Interviewer: What is the target, and where does the binder sit?

Designer: It is UPF0102 protein FB391_2121. The binder, a 74-residue minibinder, lays two helices against a largely helical site rich in arginine and alanine. All structures and effects here come from computation, not from experiment.

Interviewer: The target sequence is: MPQPGVRAPATARDDAGMADKDDLGHAGEDRAARYFSDLGYTILARNWRCRAGEIDLVVADARTVVVVEVKTRRGVDFGHPFEAIDARKRARLWRLAAAWAAEHREAVQGRRLRIDAIGLTGPLPATAALEHLVDVEVP

The starting binder is: MLSRREKEELIERLYKTLAKMLEITDDFEEELERKKREGGGVSEEELERLEEILEEMQLKFVRFYFFIRELERQ

Modelled complex:
């Protein structure tokens, strides 16, 4: 697809049109990317879109490609971030992962495909409590 | 019994078939969402049943992907 427009490198607020509610989510995705990079994963994609939806993050090491769902909350009054990953959500995540994998067969060849979820709870991404749910089940 | 080359060709066709299946169900899902917003012609119960069928199909396609991966590994 042609690019929407060329933007100069800028501050953490490059997407000036994003609403305030999305600032925590965007920062949470950055925190998750750094978390996986620190574990030795390579970032393959961020905010990858298809007709079925969007994948927050795709990372890989030598053996595994991991599709990552990032959930952020400002506080704990809405429950744990992972409480929203029921069977319907798992099926959607796997559909998105399969779509990505079908378009990127070279990246997944010889590797396992896995889905993880990162839950971040707190008002600030840098200090949010981070939980890592490994290997979301295929529904 | 398939040769190695014939197996690789089959796997490529299966991935292409899966991609088409996912595209078709995406088209159908968009149509159902449009009907939900616009209304008319289809009851809420009929829409719910169609959505359940679509979800079942989408899940089977995810399982088809894993079958292709198993075949590729062998």
């Amino acid at each position: 697809m042609p690019q929407p427009g060329v933007r100069a490198p800028a501050t953490a607020r490059d997407d000036a049109g994003m609403a305030d509610k999305d600032d925590l989510g965007h920062a949470g995705e950055d925190r998750a990317a750094r978390y996986f990079s620190d574990l030795g994963y390579t970032i393959l994609a961020r905010n990858w879109r298809c007709r079925a939806g969007e994948i927050d993050l795709v990372v890989a090491d030598a053996r595994t490609v991991v599709v990552v769902e990032v959930k952020t909350r400002r506080g704990v009054d809405f429950g744990h971030p992972f409480e929203a990953i029921d069977a319907r959500k798992r099926a959607r995540l796997w559909r998105l992962a399969a779509a990505w994998a079908a378009e990127h067969r070279e990246a997944v060849q010889g590797r396992r495909l896995r889905i993880d979820a990162i839950g971040l709870t707190g008002p600030l991404p840098a200090t949010a409590a981070l939980e890592h749910l490994v290997d979301v089940e295929v529904p | 019994m398939l040769s190695r080359r014939e197996k690789e060709e089959l796997i490529e066709r299966l991935y292409k078939t899966l991609a088409k299946m996912l595209e078709i169900t995406d088209d159908f899902e968009e149509e159902l969402e449009r009907k939900k917003r616009e209304g008319g012609g289809v009851s809420e119960e009929e829409l719910e049943r169609l959505e359940e069928i679509l979800e079942e199909m989408q899940l089977k396609f995810v399982r088809f992907y894993f079958f292709i991966r198993e075949l590729e590994r062998q």

The first trial is D26E. The binder's D26, in helix 1, rests against target R51 and A52. Is binding tightened or loosened?

Designer: Seemingly neither, in the prediction. E26 keeps A52 but leaves R51, which pairs with binder E23 instead, while binder R63 loses a hydrogen bond. These shifts may cancel, and the starting design stays.

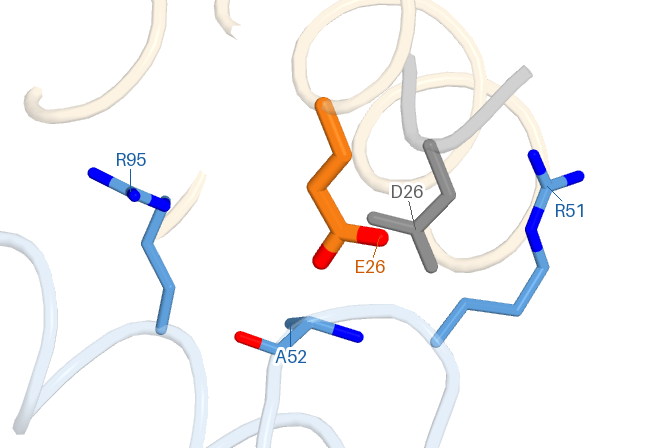
D26E with target R51, A52 and R95; close-ups show the old side chain gray, the new one orange and target residues blue. In every panel, a dashed line is a polar contact in that particular model; the text goes by what most predictions agree on, which may be fewer bonds.

Interviewer: In helix 2, binder R63 hydrogen-bonds to the backbone of target P139. Following R63F, how does binding compare with the start?

Designer: It is predicted to be better, so R63F is carried forward. F63 only grazes target V138 and P139, which explains little. Removing a positive charge facing an arginine-rich target may help.

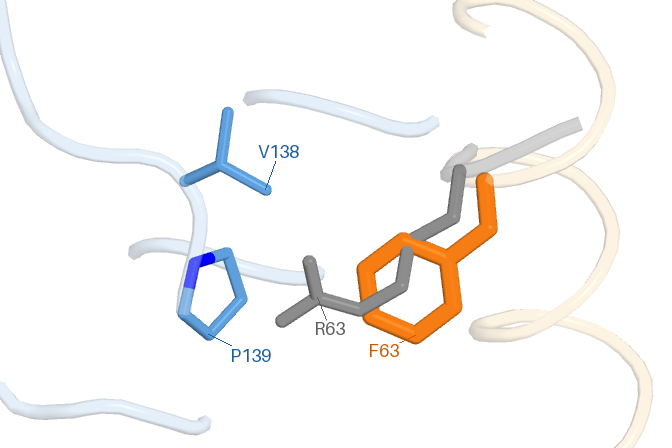
R63F beside target V138 and P139.

Interviewer: Binder E72, in helix 2, forms a salt bridge with target R105. Does E72L reduce the hold?

Designer: Yes, the predicted hold is greatly reduced, so E72 stays. The variant has no reliable placement, leaving its contacts unknown, but leucine cannot pair with arginine's charge, a likely cause.

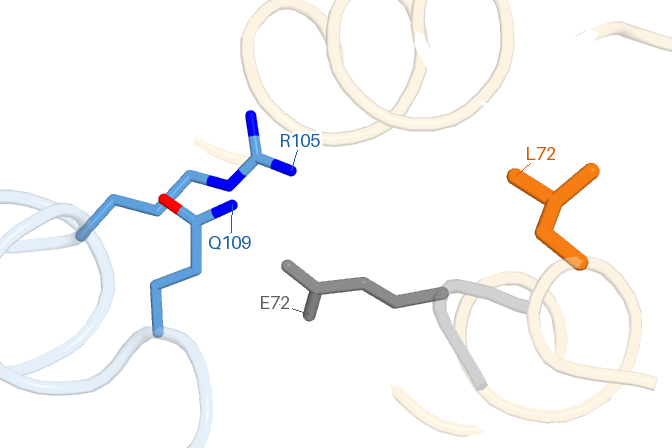
E72L laid onto the earlier design's pose, with target R105 and Q109.

Interviewer: Binder E55, in helix 2, just brushes target R88. With E55A, is binding tightened or loosened?

Designer: Neither, as modelled. Alanine makes no lasting contact, and the glutamate probably contributes little in this design. The edit is not kept.

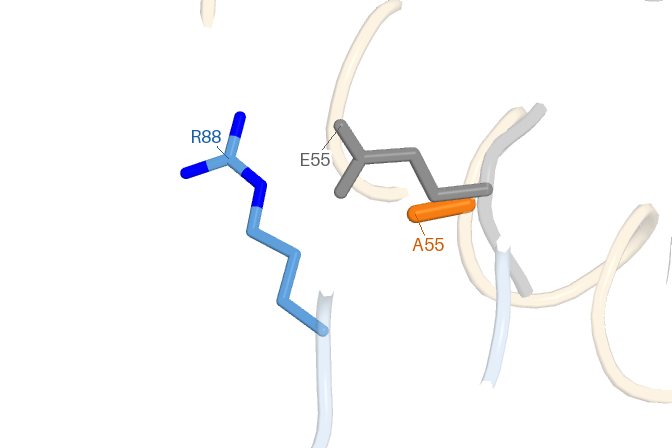
E55A near target R88.

Interviewer: Binder Y15, in helix 1, lies against target R105. Following Y15F, how does the binder compare with the best design so far?

Designer: It is predicted to bind far worse and cannot be placed with confidence, so Y15 stays. Only a hydroxyl is removed, which suggests that group matters, though the contacts do not show why.

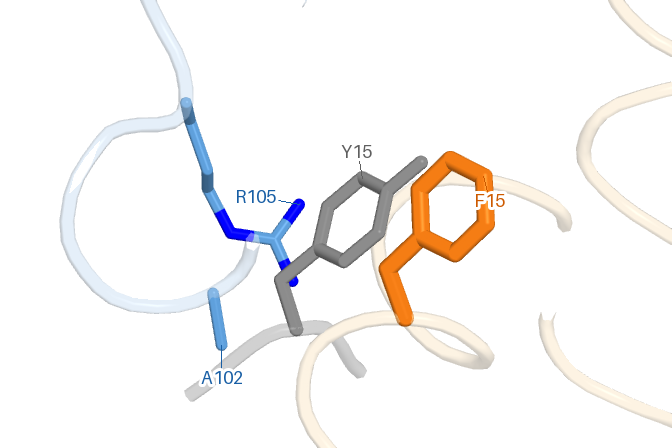
Y15F with target A102 and R105.

Interviewer: Binder D27, in helix 1, leans on target R51 and forms a salt bridge with it. Does D27W weaken the hold?

Designer: No, the computed hold is about the same. Tryptophan lies against R51, and binder Q58 gains a hydrogen bond to target R95, perhaps offsetting the lost charge pair. D27 remains.

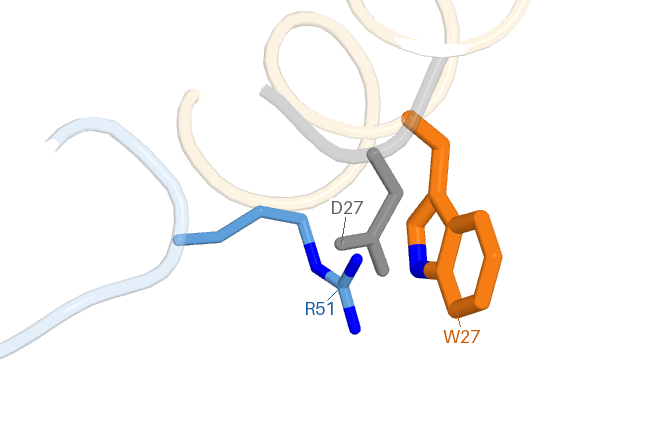
D27W beside target R51.

Interviewer: Binder Q58, in helix 2, sits against target R95. Does Q58S tighten or loosen binding?

Designer: It tightens it greatly, by the prediction, and is carried forward. Serine nestles against target A91 and R95 and hydrogen-bonds to R95. Binder L22 and T25 now also reach that arginine, and D26 forms a salt bridge with it. The smaller side chain probably lets R95 settle between the helices, outweighing contacts lost by binder E8 and F66.

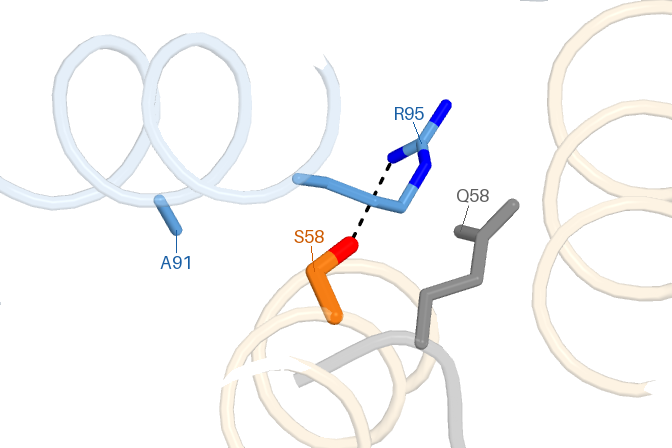
Q58S with target A91 and R95.

Interviewer: Next is E23R+E29F+E55K. All three glutamates form salt bridges: E23 with target R51, E29 with R92 and R95, and E55 with R88. How does this compare with the best design so far?

Designer: Predicted binding is far worse, with no trustworthy arrangement of the complex, and all three are dropped. Losing acids and adding positive charges opposite arginines probably turns attraction into repulsion, but no single edit can be blamed.

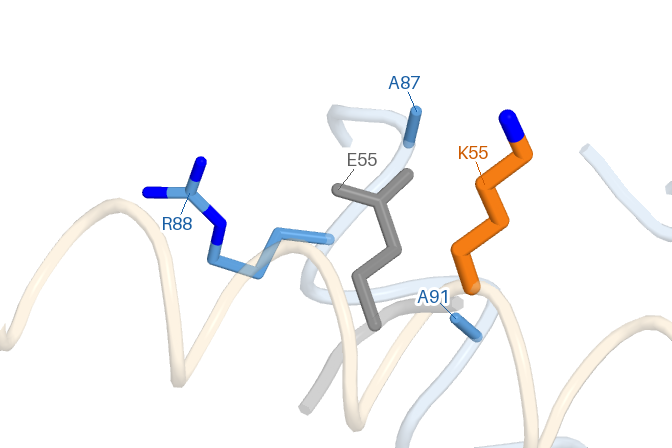
E55K laid onto the earlier design's pose, with target A87, R88 and A91.

Interviewer: Binder D26 now pairs with target R95 besides touching R51 and A52. Does D26E reduce the hold in this setting?

Designer: No, the modelled hold is essentially unaffected. E26 touches target A52 and G53 and forms salt bridges with R92 and R95, but leaves R51. Either acid seems to serve, and D26 stays.

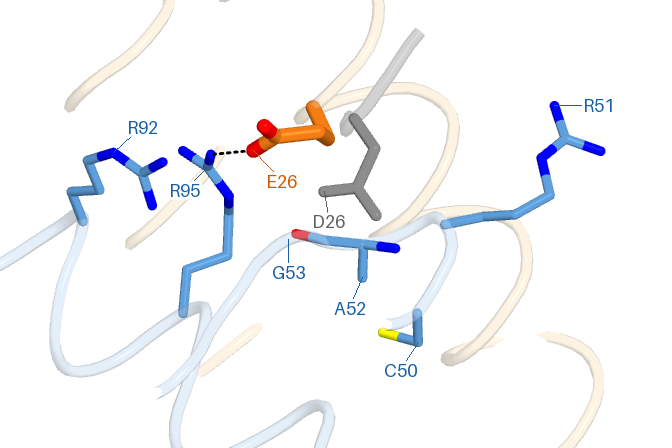
D26E with target R51, A52, G53, R92 and R95.

Interviewer: Binder E52, in helix 2, scarcely reaches target R88. With E52D, is binding tighter or looser?

Designer: Apparently neither, as computed. D52 forms a salt bridge with R88, and binder E48 gains a backbone hydrogen bond to it. Such links may yield little where water competes for them. The edit is set aside.

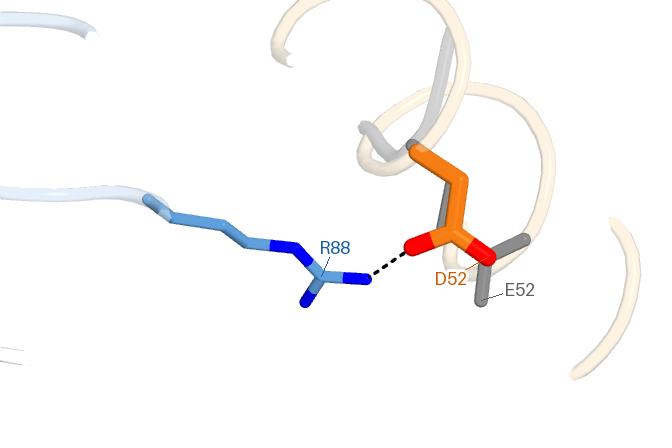
E52D beside target R88.

Interviewer: Then comes A19G+E52D+F61Y. Binder A19, in helix 1, and F61, in helix 2, have no consistent target contact, while E52 grazes R88. How does this compare with the best design so far?

Designer: It is predicted to bind better, and all three edits are carried forward. G19 still makes no steady contact, D52 pairs with target R88, and Y61 lies across target R95, A98 and A99. Since E52D alone changes little, the tyrosine's packing is a plausible cause, but this trial does not isolate it.

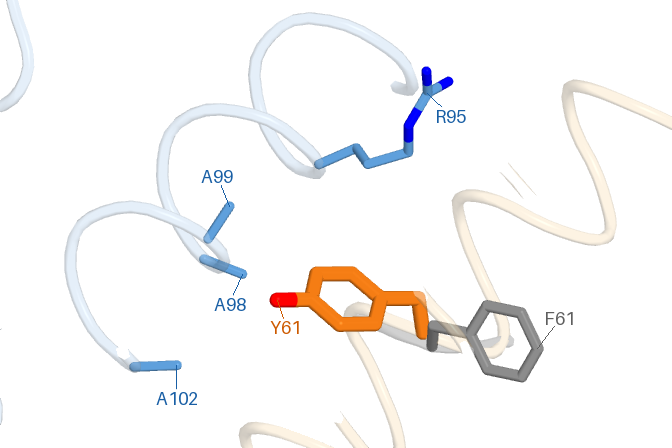
F61Y with target R95, A98, A99 and A102.

Interviewer: Binder E8, in helix 1, has no steady contact. D26 touches target R51 and pairs with R95, and F66, in helix 2, rests on target W94 and L113. Does E8R+D26S+F66M reduce the hold?

Designer: Yes, the predicted hold falls sharply, and none is kept. R8 finds no steady partner. S26 hydrogen-bonds to target R95 and the backbone of R51 and A52, but lacks the salt bridge, and M66 retains only W94. Binder E30 and Y61 lose contacts too. Poorer charge matching and thinner packing may share the blame.

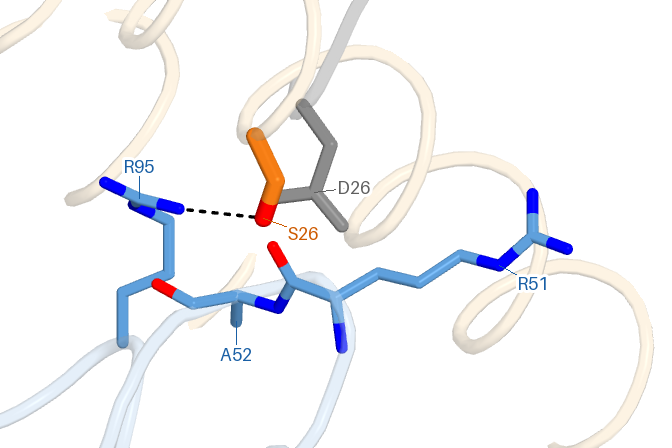
D26S with target R51, A52 and R95.

Interviewer: Binder E51, in helix 2, lies against target R88. With E51P, is binding tightened or loosened?

Designer: Much loosened, in the prediction, so E51 stays. Proline still touches R88, but binder E48 loses its backbone hydrogen bond there, and E12 and E30 lose salt bridges, although E55 gains one. Proline lacks the amide hydrogen a helix uses, so it may distort helix 2 and shift the interface.

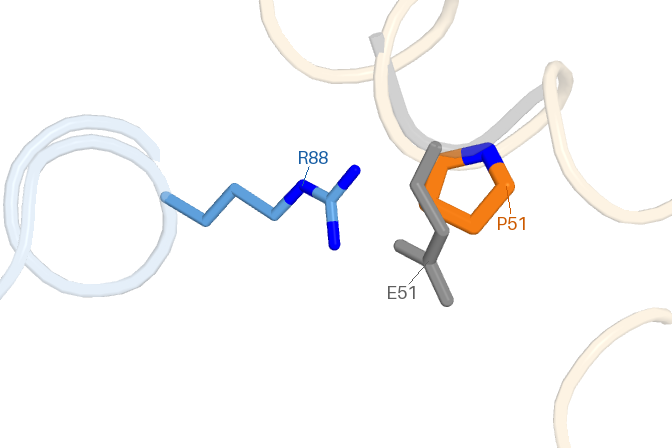
E51P beside target R88.

Interviewer: Binder E23, in helix 1, now only skims target R51. Following E23Q, how does binding compare with the best design so far?

Designer: It is expected to be comparable. Glutamine skims R51 too, suggesting the negative charge is dispensable here. The edit is not adopted.

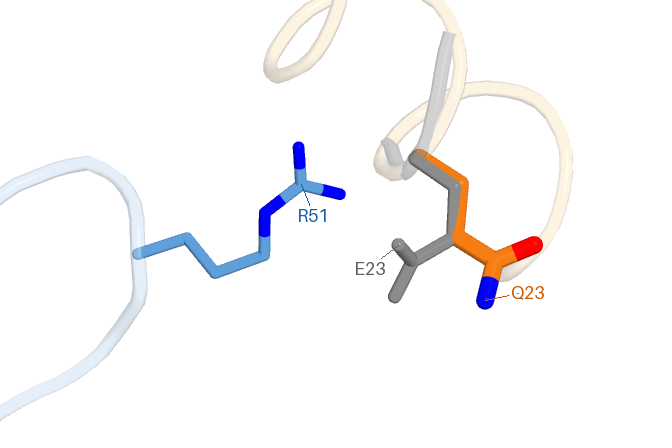
E23Q near target R51.

Interviewer: Besides that light contact from E23, binder L54, in helix 2, grazes target R95, and Y61 covers R95, A98 and A99. Does E23Y+L54W+Y61S weaken the hold?

Designer: Yes, the computed hold is far weaker, and the set is dropped. Y23 gains packing and a backbone hydrogen bond with target R51, and W54 meets R92 and R95, but S61 has no stable contact. Losing the ring at 61 may be the cost, though the bulky newcomers could also disturb the fit.

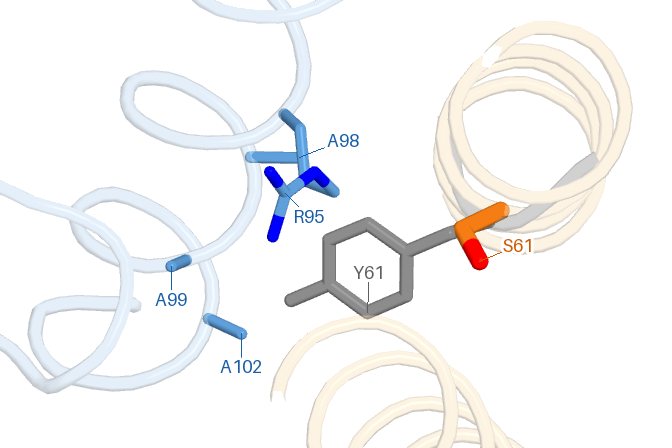
Y61S with target R95, A98, A99 and A102.

Interviewer: In helix 1, binder E12 pairs with target R105, Y15 rests on A102 and R105, and L18 brushes A102. Does E12L+Y15F+L18F tighten or loosen binding?

Designer: It loosens it greatly, as modelled, and none is kept. No dependable pose emerges. Y15F alone does similar harm in an earlier design and might suffice, so the effects of the other two remain unclear.

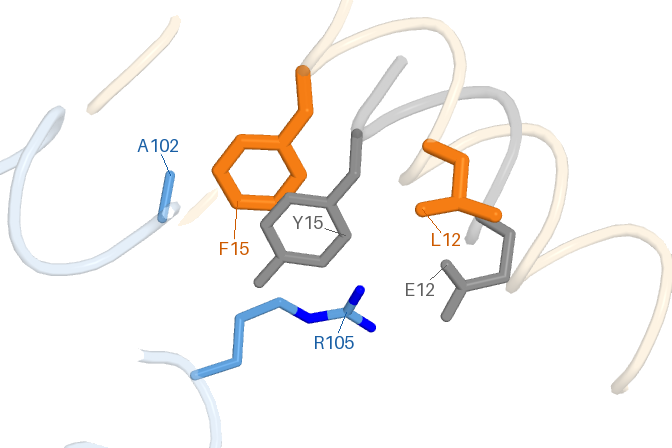
Y15F and E12L laid onto the earlier design's pose, with target A102 and R105.

Interviewer: Binder E29, in helix 1, forms salt bridges with target R92 and R95. Following E29M, how does binding compare with the best design so far?

Designer: It is predicted to be far worse, so E29 stays. Methionine touches R95 but cannot pair with either arginine, and binder E30 loses its bridge to target R51. This position probably needs the charge.

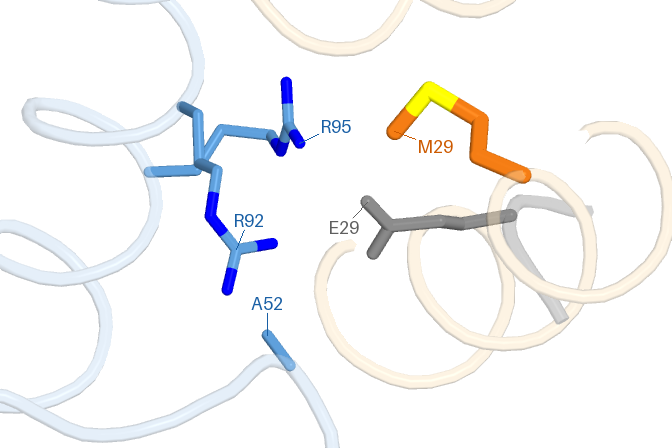
E29M with target A52, R92 and R95.

Interviewer: Which design is best overall?

Designer: The one carrying A19G+E52D+Q58S+F61Y+R63F. It is predicted to bind far better than the start, with a confidently modelled interface.

Its sequence is: MLSRREKEELIERLYKTLGKMLEITDDFEEELERKKREGGGVSEEELERLEDILEEMSLKYVFFYFFIRELERQ

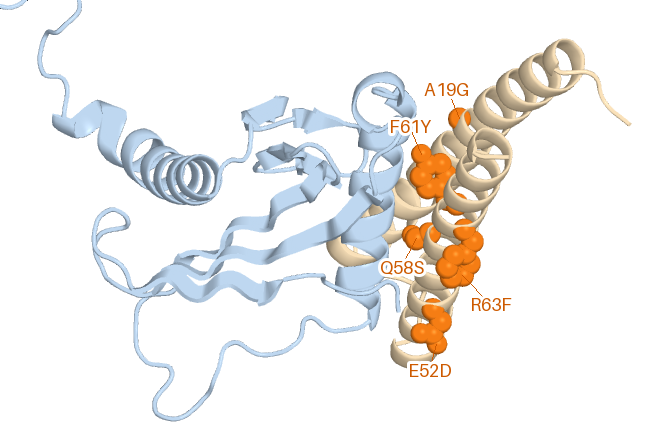
The whole final complex, with the target pale blue, the binder pale orange and side chains that differ from the start as orange spheres.

Interviewer: What does this target want from a binder?

Designer: The predictions favor acids facing its arginines. Single edits make the clearest case for binder E29, opposite target R92 and R95, and E72, opposite R105. Either acid suits position 26. The acids at 23, 27 and 55 seem individually replaceable in the designs where each is changed alone, and an extra salt bridge need not help.

In the middle, they favor a small polar side chain at binder 58, beside target A91 and R95, and tyrosine at 15, against A102 and R105. Phenylalanine is preferred to arginine at 63, near target V138. Aromatic rings at 61, over target A98 and A99, and at 66, on W94 and L113, also look useful, though that evidence comes from combined edits. Binder L22, V62 and Y65 add packing and R69 hydrogen-bonds to the target's backbone, but these go untested.

The predictions argue against proline at binder 51, removing the hydroxyl at 15, replacing the key acids with hydrophobic residues and, less certainly, placing positive charges opposite the target's arginines.